Engineer: The site on bacteriophage lambda head decoration protein D mixes greasy strand residues with glycine-bearing loops and scattered charges. How does a small helical binder satisfy all of that at once?

The target sequence is: MALTAPRNTLARTGDVLDFPVAASTTIHQGALVALSAGYAAPGATATGLVAIGRAEESATAVSAGDAKVRVRRGTFKFANSASGDLIAQADVGADCYIVDDATVAKTNGTNTRSRAGKIVAVDTDGVWVQIGLGQ

The starting minibinder, 66 residues long, is: SNAANLSPRERRELREWRAALVQQADEQMAEAPAAPGDPDYERTMRDLRKNKAAIQPEFRYELGEQ

This is the structural model for those sequences.
């Protein structure tokens, strides 16, 4: 039947994958998502995380894998850090590091952070980070 | 997403993404300052290996099939 109202048409592309969510975890739409010990979790200050992209919708799991989160690879804008961790224009092309699910930093925090992705651009209100595209 | 309905291009792009994530995990393992026997280092390595395994094709939730 032809449309008479807007529709959420599902799409699949080579830039979206579903990942099982960690136990007792909520991932909010728009979050920087990382794999943590084999499951998707919001970005956090921790070693051993692999950044995978941005959450396309919110998901909550009680037990590990109870829910899947749709993650998109690409270039997304996150909040900058301050002081010695402030990302500046000169840092474009270098790696930045996960602070939380909305924030990146210039340094690995003396081996306390995991890599978020490559810095593509720096604006006054955030940092453009390429995640899940390799290199 | 549903792997059975992906175009050849989409399947190639997803393979490239998985390869990039595996490479990233390998680079992070190589970059971590080596400290055999240190509990934090050993946990970090174990977690990165679990992340690599979760990216590999043998997992049931790959290409959005669930």
């Amino acid at each position: 039947m032809a449309l008479t109202a807007p529709r959420n048409t599902l799409a699949r592309t080579g830039d979206v994958l579903d990942f099982p969510v960690a136990a007792s975890t909520t991932i909010h739409q728009g979050a920087l998502v990382a794999l943590s010990a084999g499951y998707a979790a919001p970005g956090a200050t921790a070693t051993g995380l692999v950044a995978i992209g941005r959450a396309e919708e919110s998901a909550t799991a009680v037990s590990a894998g109870d829910a899947k989160v749709r993650v998109r690879r690409g270039t997304f804008k996150f909040a900058n850090s301050a002081s010695g961790d402030l990302i500046a224009q000169a840092d474009v092309g270098a790696d930045c590091y996960i602070v939380d699910d909305a924030t990146v930093a210039k340094t690995n925090g003396t081996n306390t952070r995991s890599r978020a992705g490559k810095i593509v651009a720096v604006d006054t209100d955030g940092v453009w980070v390429q995640i899940g595209l390799g290199q | 997403s549903n792997a059975a309905n992906l175009s050849p291009r989409e399947r190639r792009e997803l393979r490239e993404w998985r390869a990039a994530l595996v490479q990233q995990a390998d680079e992070q393992m190589a970059e971590a300052p080596a400290a055999p026997g240190d509990p934090d280092y050993e946990r970090t390595m174990r977690d990165l290996r679990k992340n690599k395994a979760a990216i590999q094709p043998e997992f049931r939730y790959e290409l959005g099939e669930q």

Analyst: It lays two helices across the site, the first running past the target's Gly14, Leu17 and Arg115, the second past Leu35, Ala37 and Thr47. All structures and binding changes here are computed, not measured.

Engineer: Take N51D, in the binder's second helix. Asn51 hydrogen-bonds to the target backbone at Leu35, Ala37, Gly38 and Gly48, and rests against Leu35 and Val50. Which binds more tightly, the variant or the starting design?

Analyst: The starting design, by a wide predicted margin. The variant has no reliable modelled placement. An amide can donate hydrogen bonds to backbone carbonyls and a carboxylate cannot, which probably explains the loss.

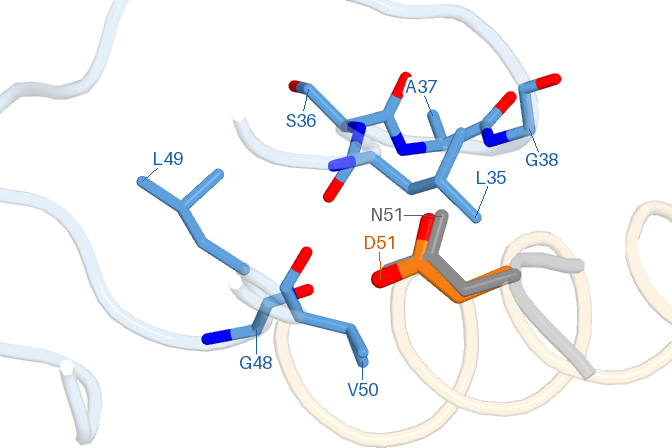
N51D overlaid on the earlier pose near target Leu35, Ala37, Gly38 and Gly48, with the old side chain gray, the new one orange and target residues blue. Here and below, any dashes link polar atoms that lie close in one sampled model; some don't hold up in repeat predictions, and the text doesn't count them.

Engineer: In the first helix, Glu13 touches the target's Gly14 and hydrogen-bonds to its backbone. How does E13R affect the favourability of binding?

Analyst: It goes down in the prediction. Arginine keeps the Gly14 contact, bonds to the backbone of target Thr13 and forms a salt bridge with Asp15. But although its backbone bonds to the target's Arg73, its charge sits near that arginine's, and repulsion may outweigh the gains.

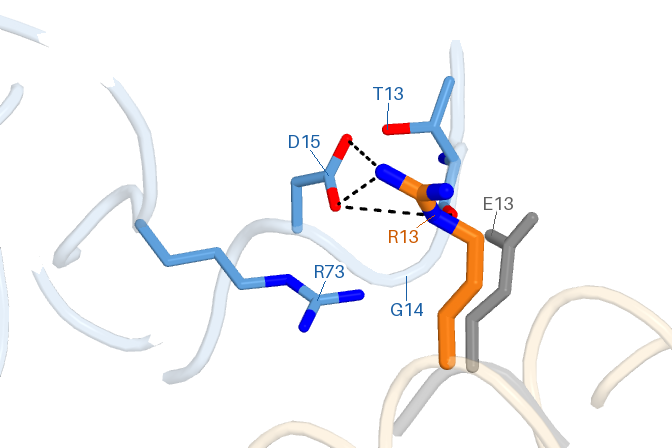
E13R beside target Thr13, Gly14, Asp15 and Arg73.

Engineer: Gln24, in the same helix, only grazes the target's Val50, Ala51 and Arg115. Can Q24H out-bind the starting design?

Analyst: No, it is predicted to fall far short. Histidine settles against Val50 and Arg115 and bonds to the latter's backbone, as the binder's Gln28 now does too. These added contacts don't explain the loss.

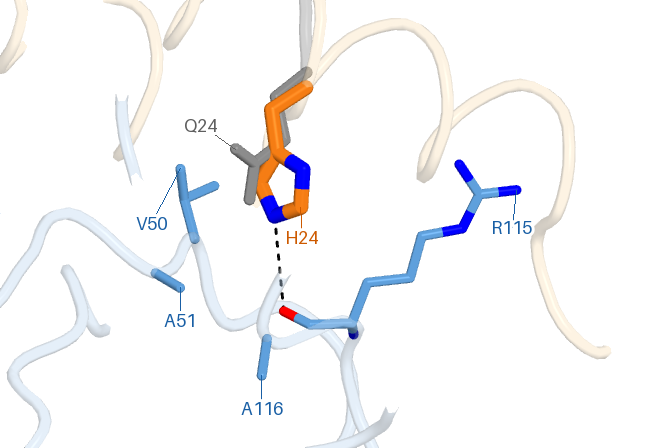
Q24H among target Val50, Ala51 and Arg115.

Engineer: Glu58, in the second helix, has no lasting contact with the target. Which binds more tightly, E58F or the starting design?

Analyst: E58F, as modelled, so it becomes the working design. The ring lies against the target's Leu17 and Phe19, and covering those hydrophobic strand residues is the likely benefit. Elsewhere, the binder's Glu16 gains a salt bridge to target Arg73, while its Arg43 loses a hydrogen bond to target Thr47.

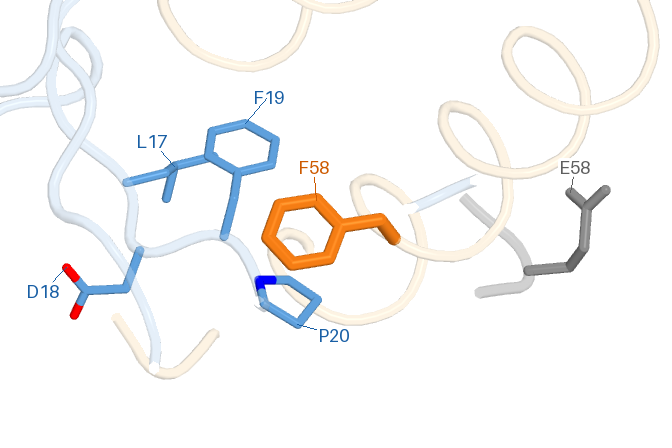
E58F near target Leu17 and Phe19, with the old binder overlaid on the new pose.

Engineer: In this working design, Ser1 at the binder's tip holds no steady contact. What does S1D do to binding?

Analyst: Predicted binding is essentially unaffected. Aspartate finds no partner either, probably leaving its charge in solvent.

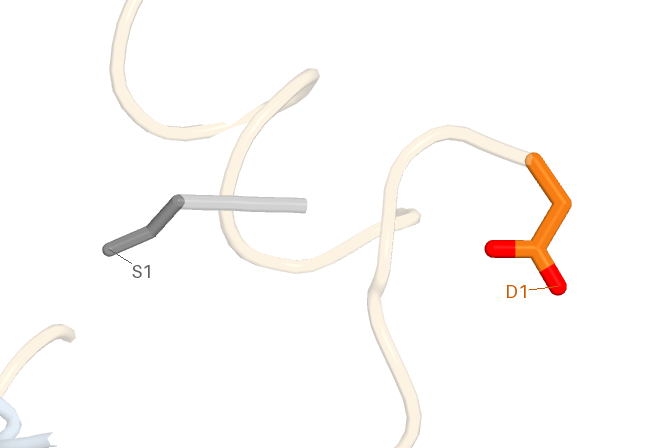
S1D, with the old binder overlaid on the new pose and no target residue close enough to draw.

Engineer: Met29, in the first helix, also stays clear of the target. Can M29I beat the working design?

Analyst: No, the prediction is a tie. Isoleucine remains outside the interface, and contact shifts at the binder's nearby Ala25 and Gln28 seem to matter little.

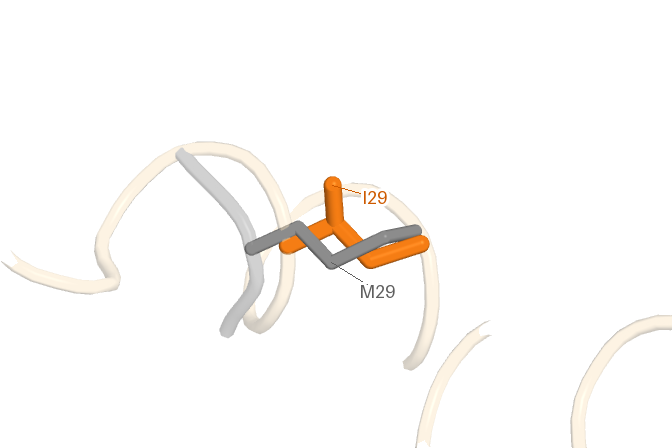
M29I, with no target residue near enough to show.

Engineer: Lys50, in the second helix, leans on the target's Ala37. Which is tighter, K50I or the working design?

Analyst: Neither; their computed binding looks equivalent. Isoleucine makes the same contact, suggesting that it doesn't need the positive charge.

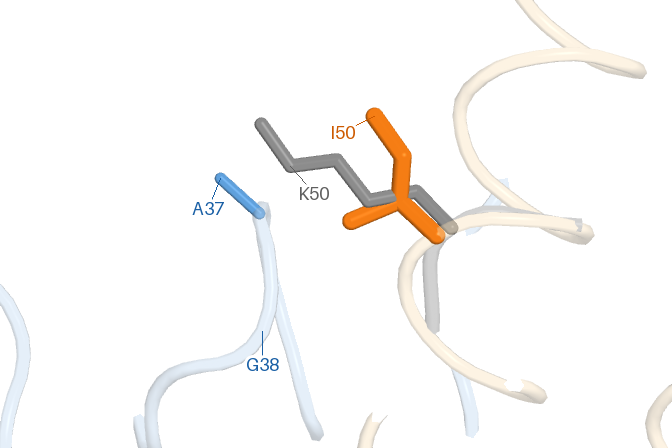
K50I next to target Ala37 and Gly38.

Engineer: Asn5, in the binder's opening loop, hydrogen-bonds through its backbone to the target's Arg12. How does N5D affect binding?

Analyst: It is expected to stay about the same. Aspartate merely brushes Arg12, so the original bond appears dispensable.

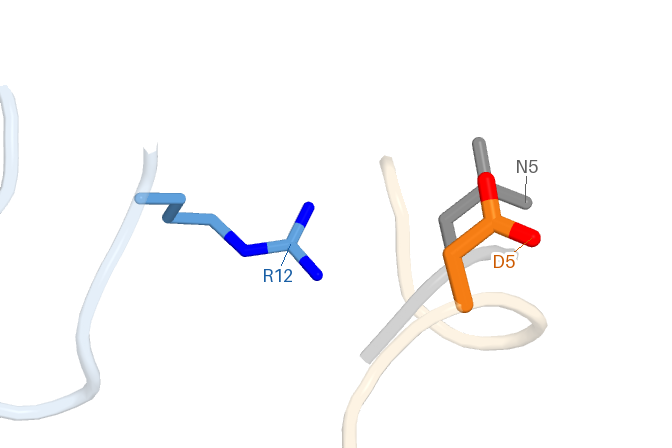
N5D near target Arg12.

Engineer: Can N5E, a longer acid in place of that same Asn5, out-bind the working design?

Analyst: No, the modelled affinities are about level. Glutamate forms a salt bridge with the target's Arg12, but the binder's Glu10 loses its own bridge to that residue. One pairing may simply replace another.

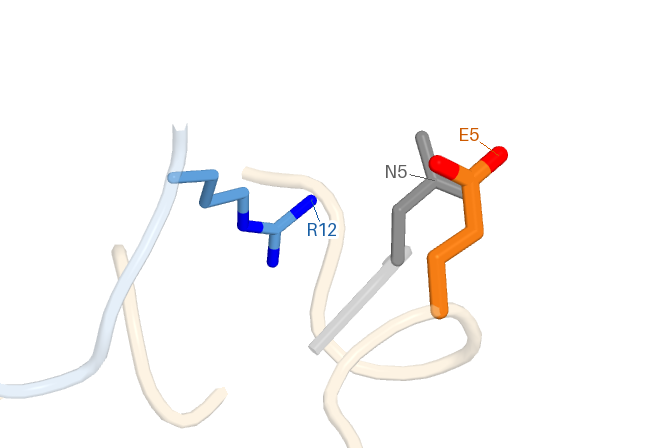
N5E near target Arg12.

Engineer: Glu16, in the first helix, has that salt bridge to the target's Arg73. Which binds more tightly, E16P or the working design?

Analyst: The working design is predicted to. Proline hardly reaches Arg73, and it lacks the backbone NH that a helix uses for hydrogen bonding. The lost bridge, helix strain or both could be responsible.

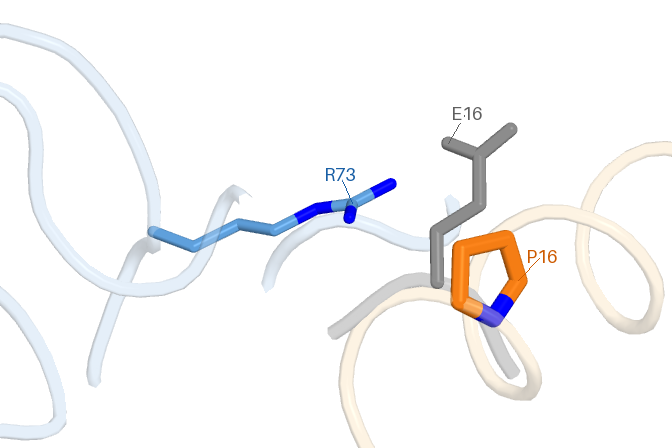
E16P beside target Arg73.

Engineer: Pro33, in the loop between the binder's helices, just skims the target's Asn111. How does binding respond to P33D?

Analyst: Computed binding hardly moves. Aspartate makes no lasting contact, while the binder's Asp38 comes to touch Asn111. This loop looks peripheral.

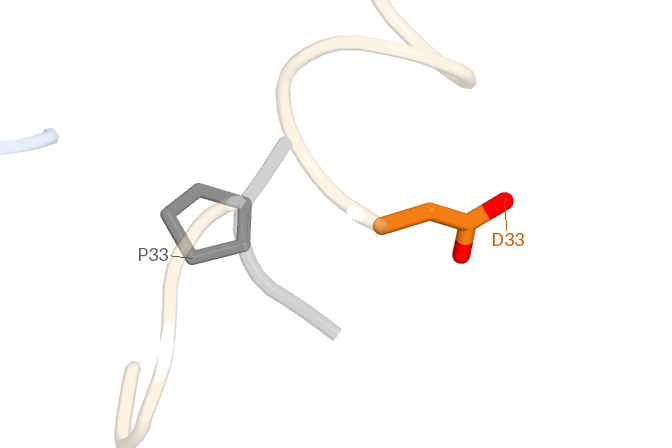
P33D, with the old binder overlaid on the new pose and no target residue within drawing range.

Engineer: Asp47, in the second helix, rests on the target's Gly48. Can the D47N mutation improve on the working design?

Analyst: No, it ties in the prediction. Asparagine only lightly touches target Ala37 and Gly48, so neither the charge nor the close contact seems essential.

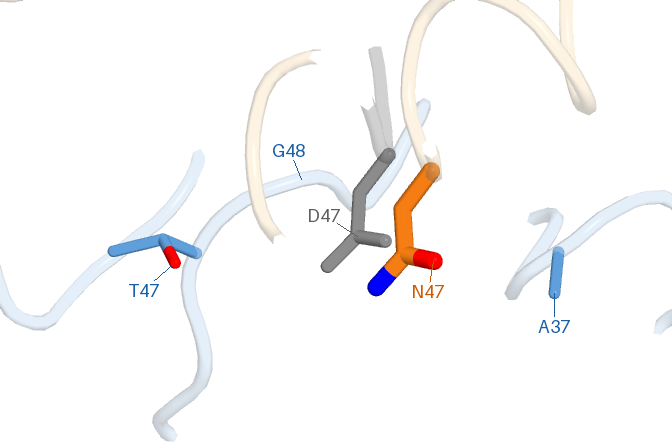
D47N near target Ala37, Thr47 and Gly48.

Engineer: Ala54, farther along that helix, touches the target's Gly38. Which binds more tightly, A54M or the working design?

Analyst: A54M has the stronger predicted binding and joins E58F in the working design. Methionine keeps the Gly38 contact and extends to the target's Phe19, Pro20 and Leu35. Its flexible, nonpolar chain probably fills space that alanine leaves open. The binder's Arg43 also bonds to target Thr47 again.

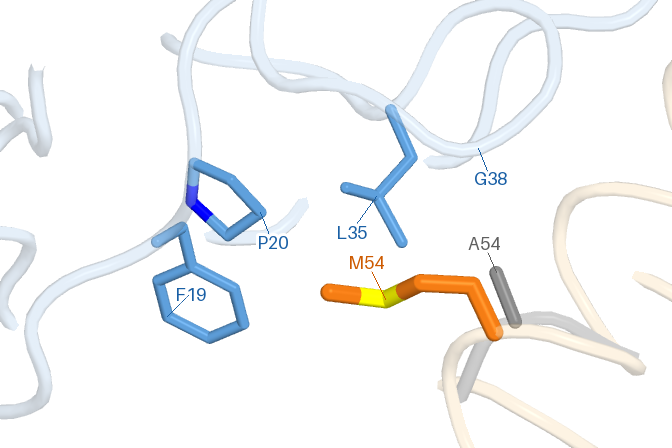
A54M among target Phe19, Pro20, Leu35 and Gly38.

Engineer: Trp17, in the first helix, contacts the target's Asp15 through Leu17, Phe19, Val71 through Arg73, and Gly132, and hydrogen-bonds to the Ile52 backbone. How does W17I affect the favourability of binding?

Analyst: It drops steeply in the prediction. Isoleucine touches only target Gly14, Leu17, Arg73 and Leu133. It is still hydrophobic, so what it likely lacks is the indole's broad surface and hydrogen-bond donor.

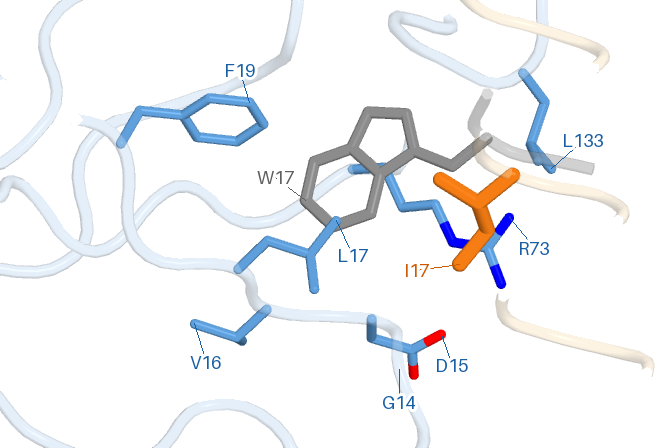
W17I with target Gly14, Val16, Leu17, Phe19, Arg73 and Leu133.

Engineer: The binder's Asp47 now sits against target Ala37. Can D47H out-bind the working design?

Analyst: No, they are expected to bind about equally. Histidine keeps the Ala37 contact. Together with the asparagine round, this suggests a tolerant edge position.

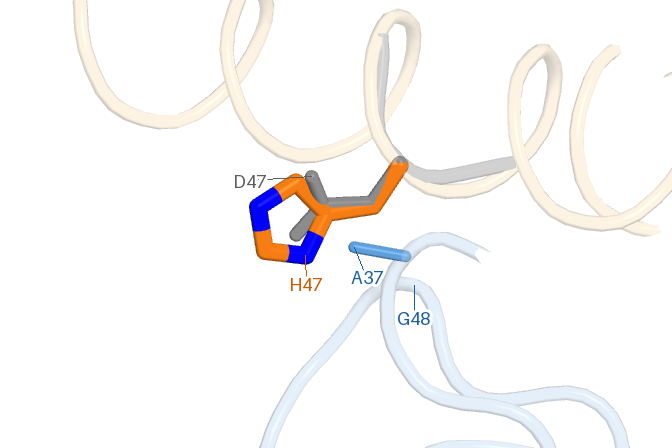
D47H beside target Ala37 and Gly48.

Engineer: Glu27, in the first helix, forms a salt bridge with the target's Arg115 but lies near its Asp95. Which is tighter, E27N or the working design?

Analyst: Neither, as modelled. Asparagine has no steady contact, and the binder's Glu31 also loses its bridge to Arg115, while its Gln24 gains a hydrogen bond there. Lost attraction may be offset by that bond and by less repulsion from Asp95.

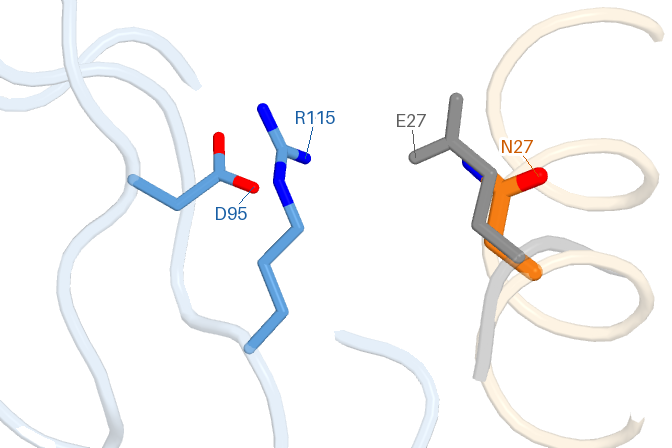
E27N near target Asp95 and Arg115.

Engineer: The binder's Lys50 still rests on target Ala37. What does reversing its charge with K50E do?

Analyst: Predicted binding is about unchanged. Glutamate touches Ala37 just as lysine and isoleucine do, so this contact seems indifferent to charge.

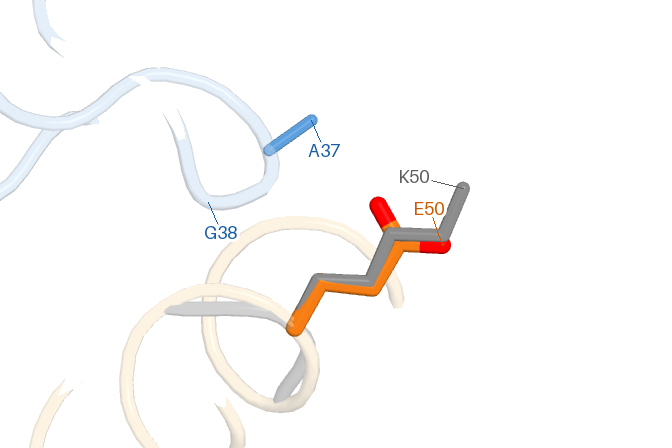
K50E next to target Ala37 and Gly38.

Engineer: Which design comes out best overall?

Analyst: The one carrying E58F and A54M. Its predicted binding is far better than the starting design's, and its interface is modelled with confidence.

Its sequence is: SNAANLSPRERRELREWRAALVQQADEQMAEAPAAPGDPDYERTMRDLRKNKAMIQPFFRYELGEQ

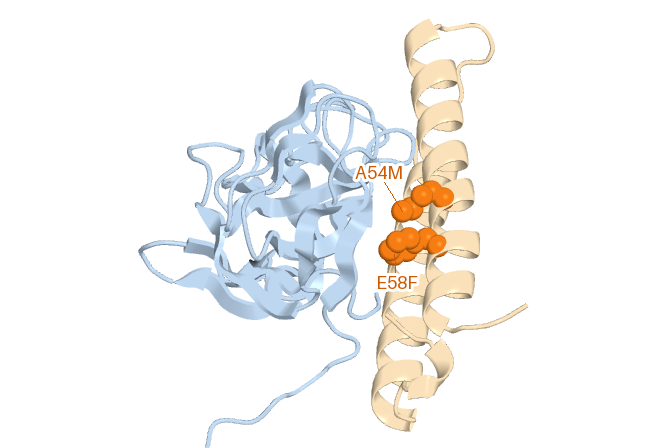
The final complex, with the target pale blue, the binder pale orange and the side chains changed by A54M and E58F as orange spheres.

Engineer: So what does this target want from a binder?

Analyst: The predictions favor keeping a broad aromatic ring at binder position 17 and a neutral amide at 51, where it can bond to the target backbone. They also favor covering the target's hydrophobic patch around Leu17, Phe19, Pro20 and Leu35, with methionine at binder position 54 and phenylalanine at 58.

They disfavor aspartate at binder position 51, isoleucine at 17 and histidine at 24, as well as arginine at 13 and proline at 16, both close to the target's Arg73. Binder positions 1, 5, 27, 29, 33, 47 and 50 tolerate the substitutions tried but gain nothing. The predicted improvements come from nonpolar side chains long enough to reach the target's hydrophobic surface.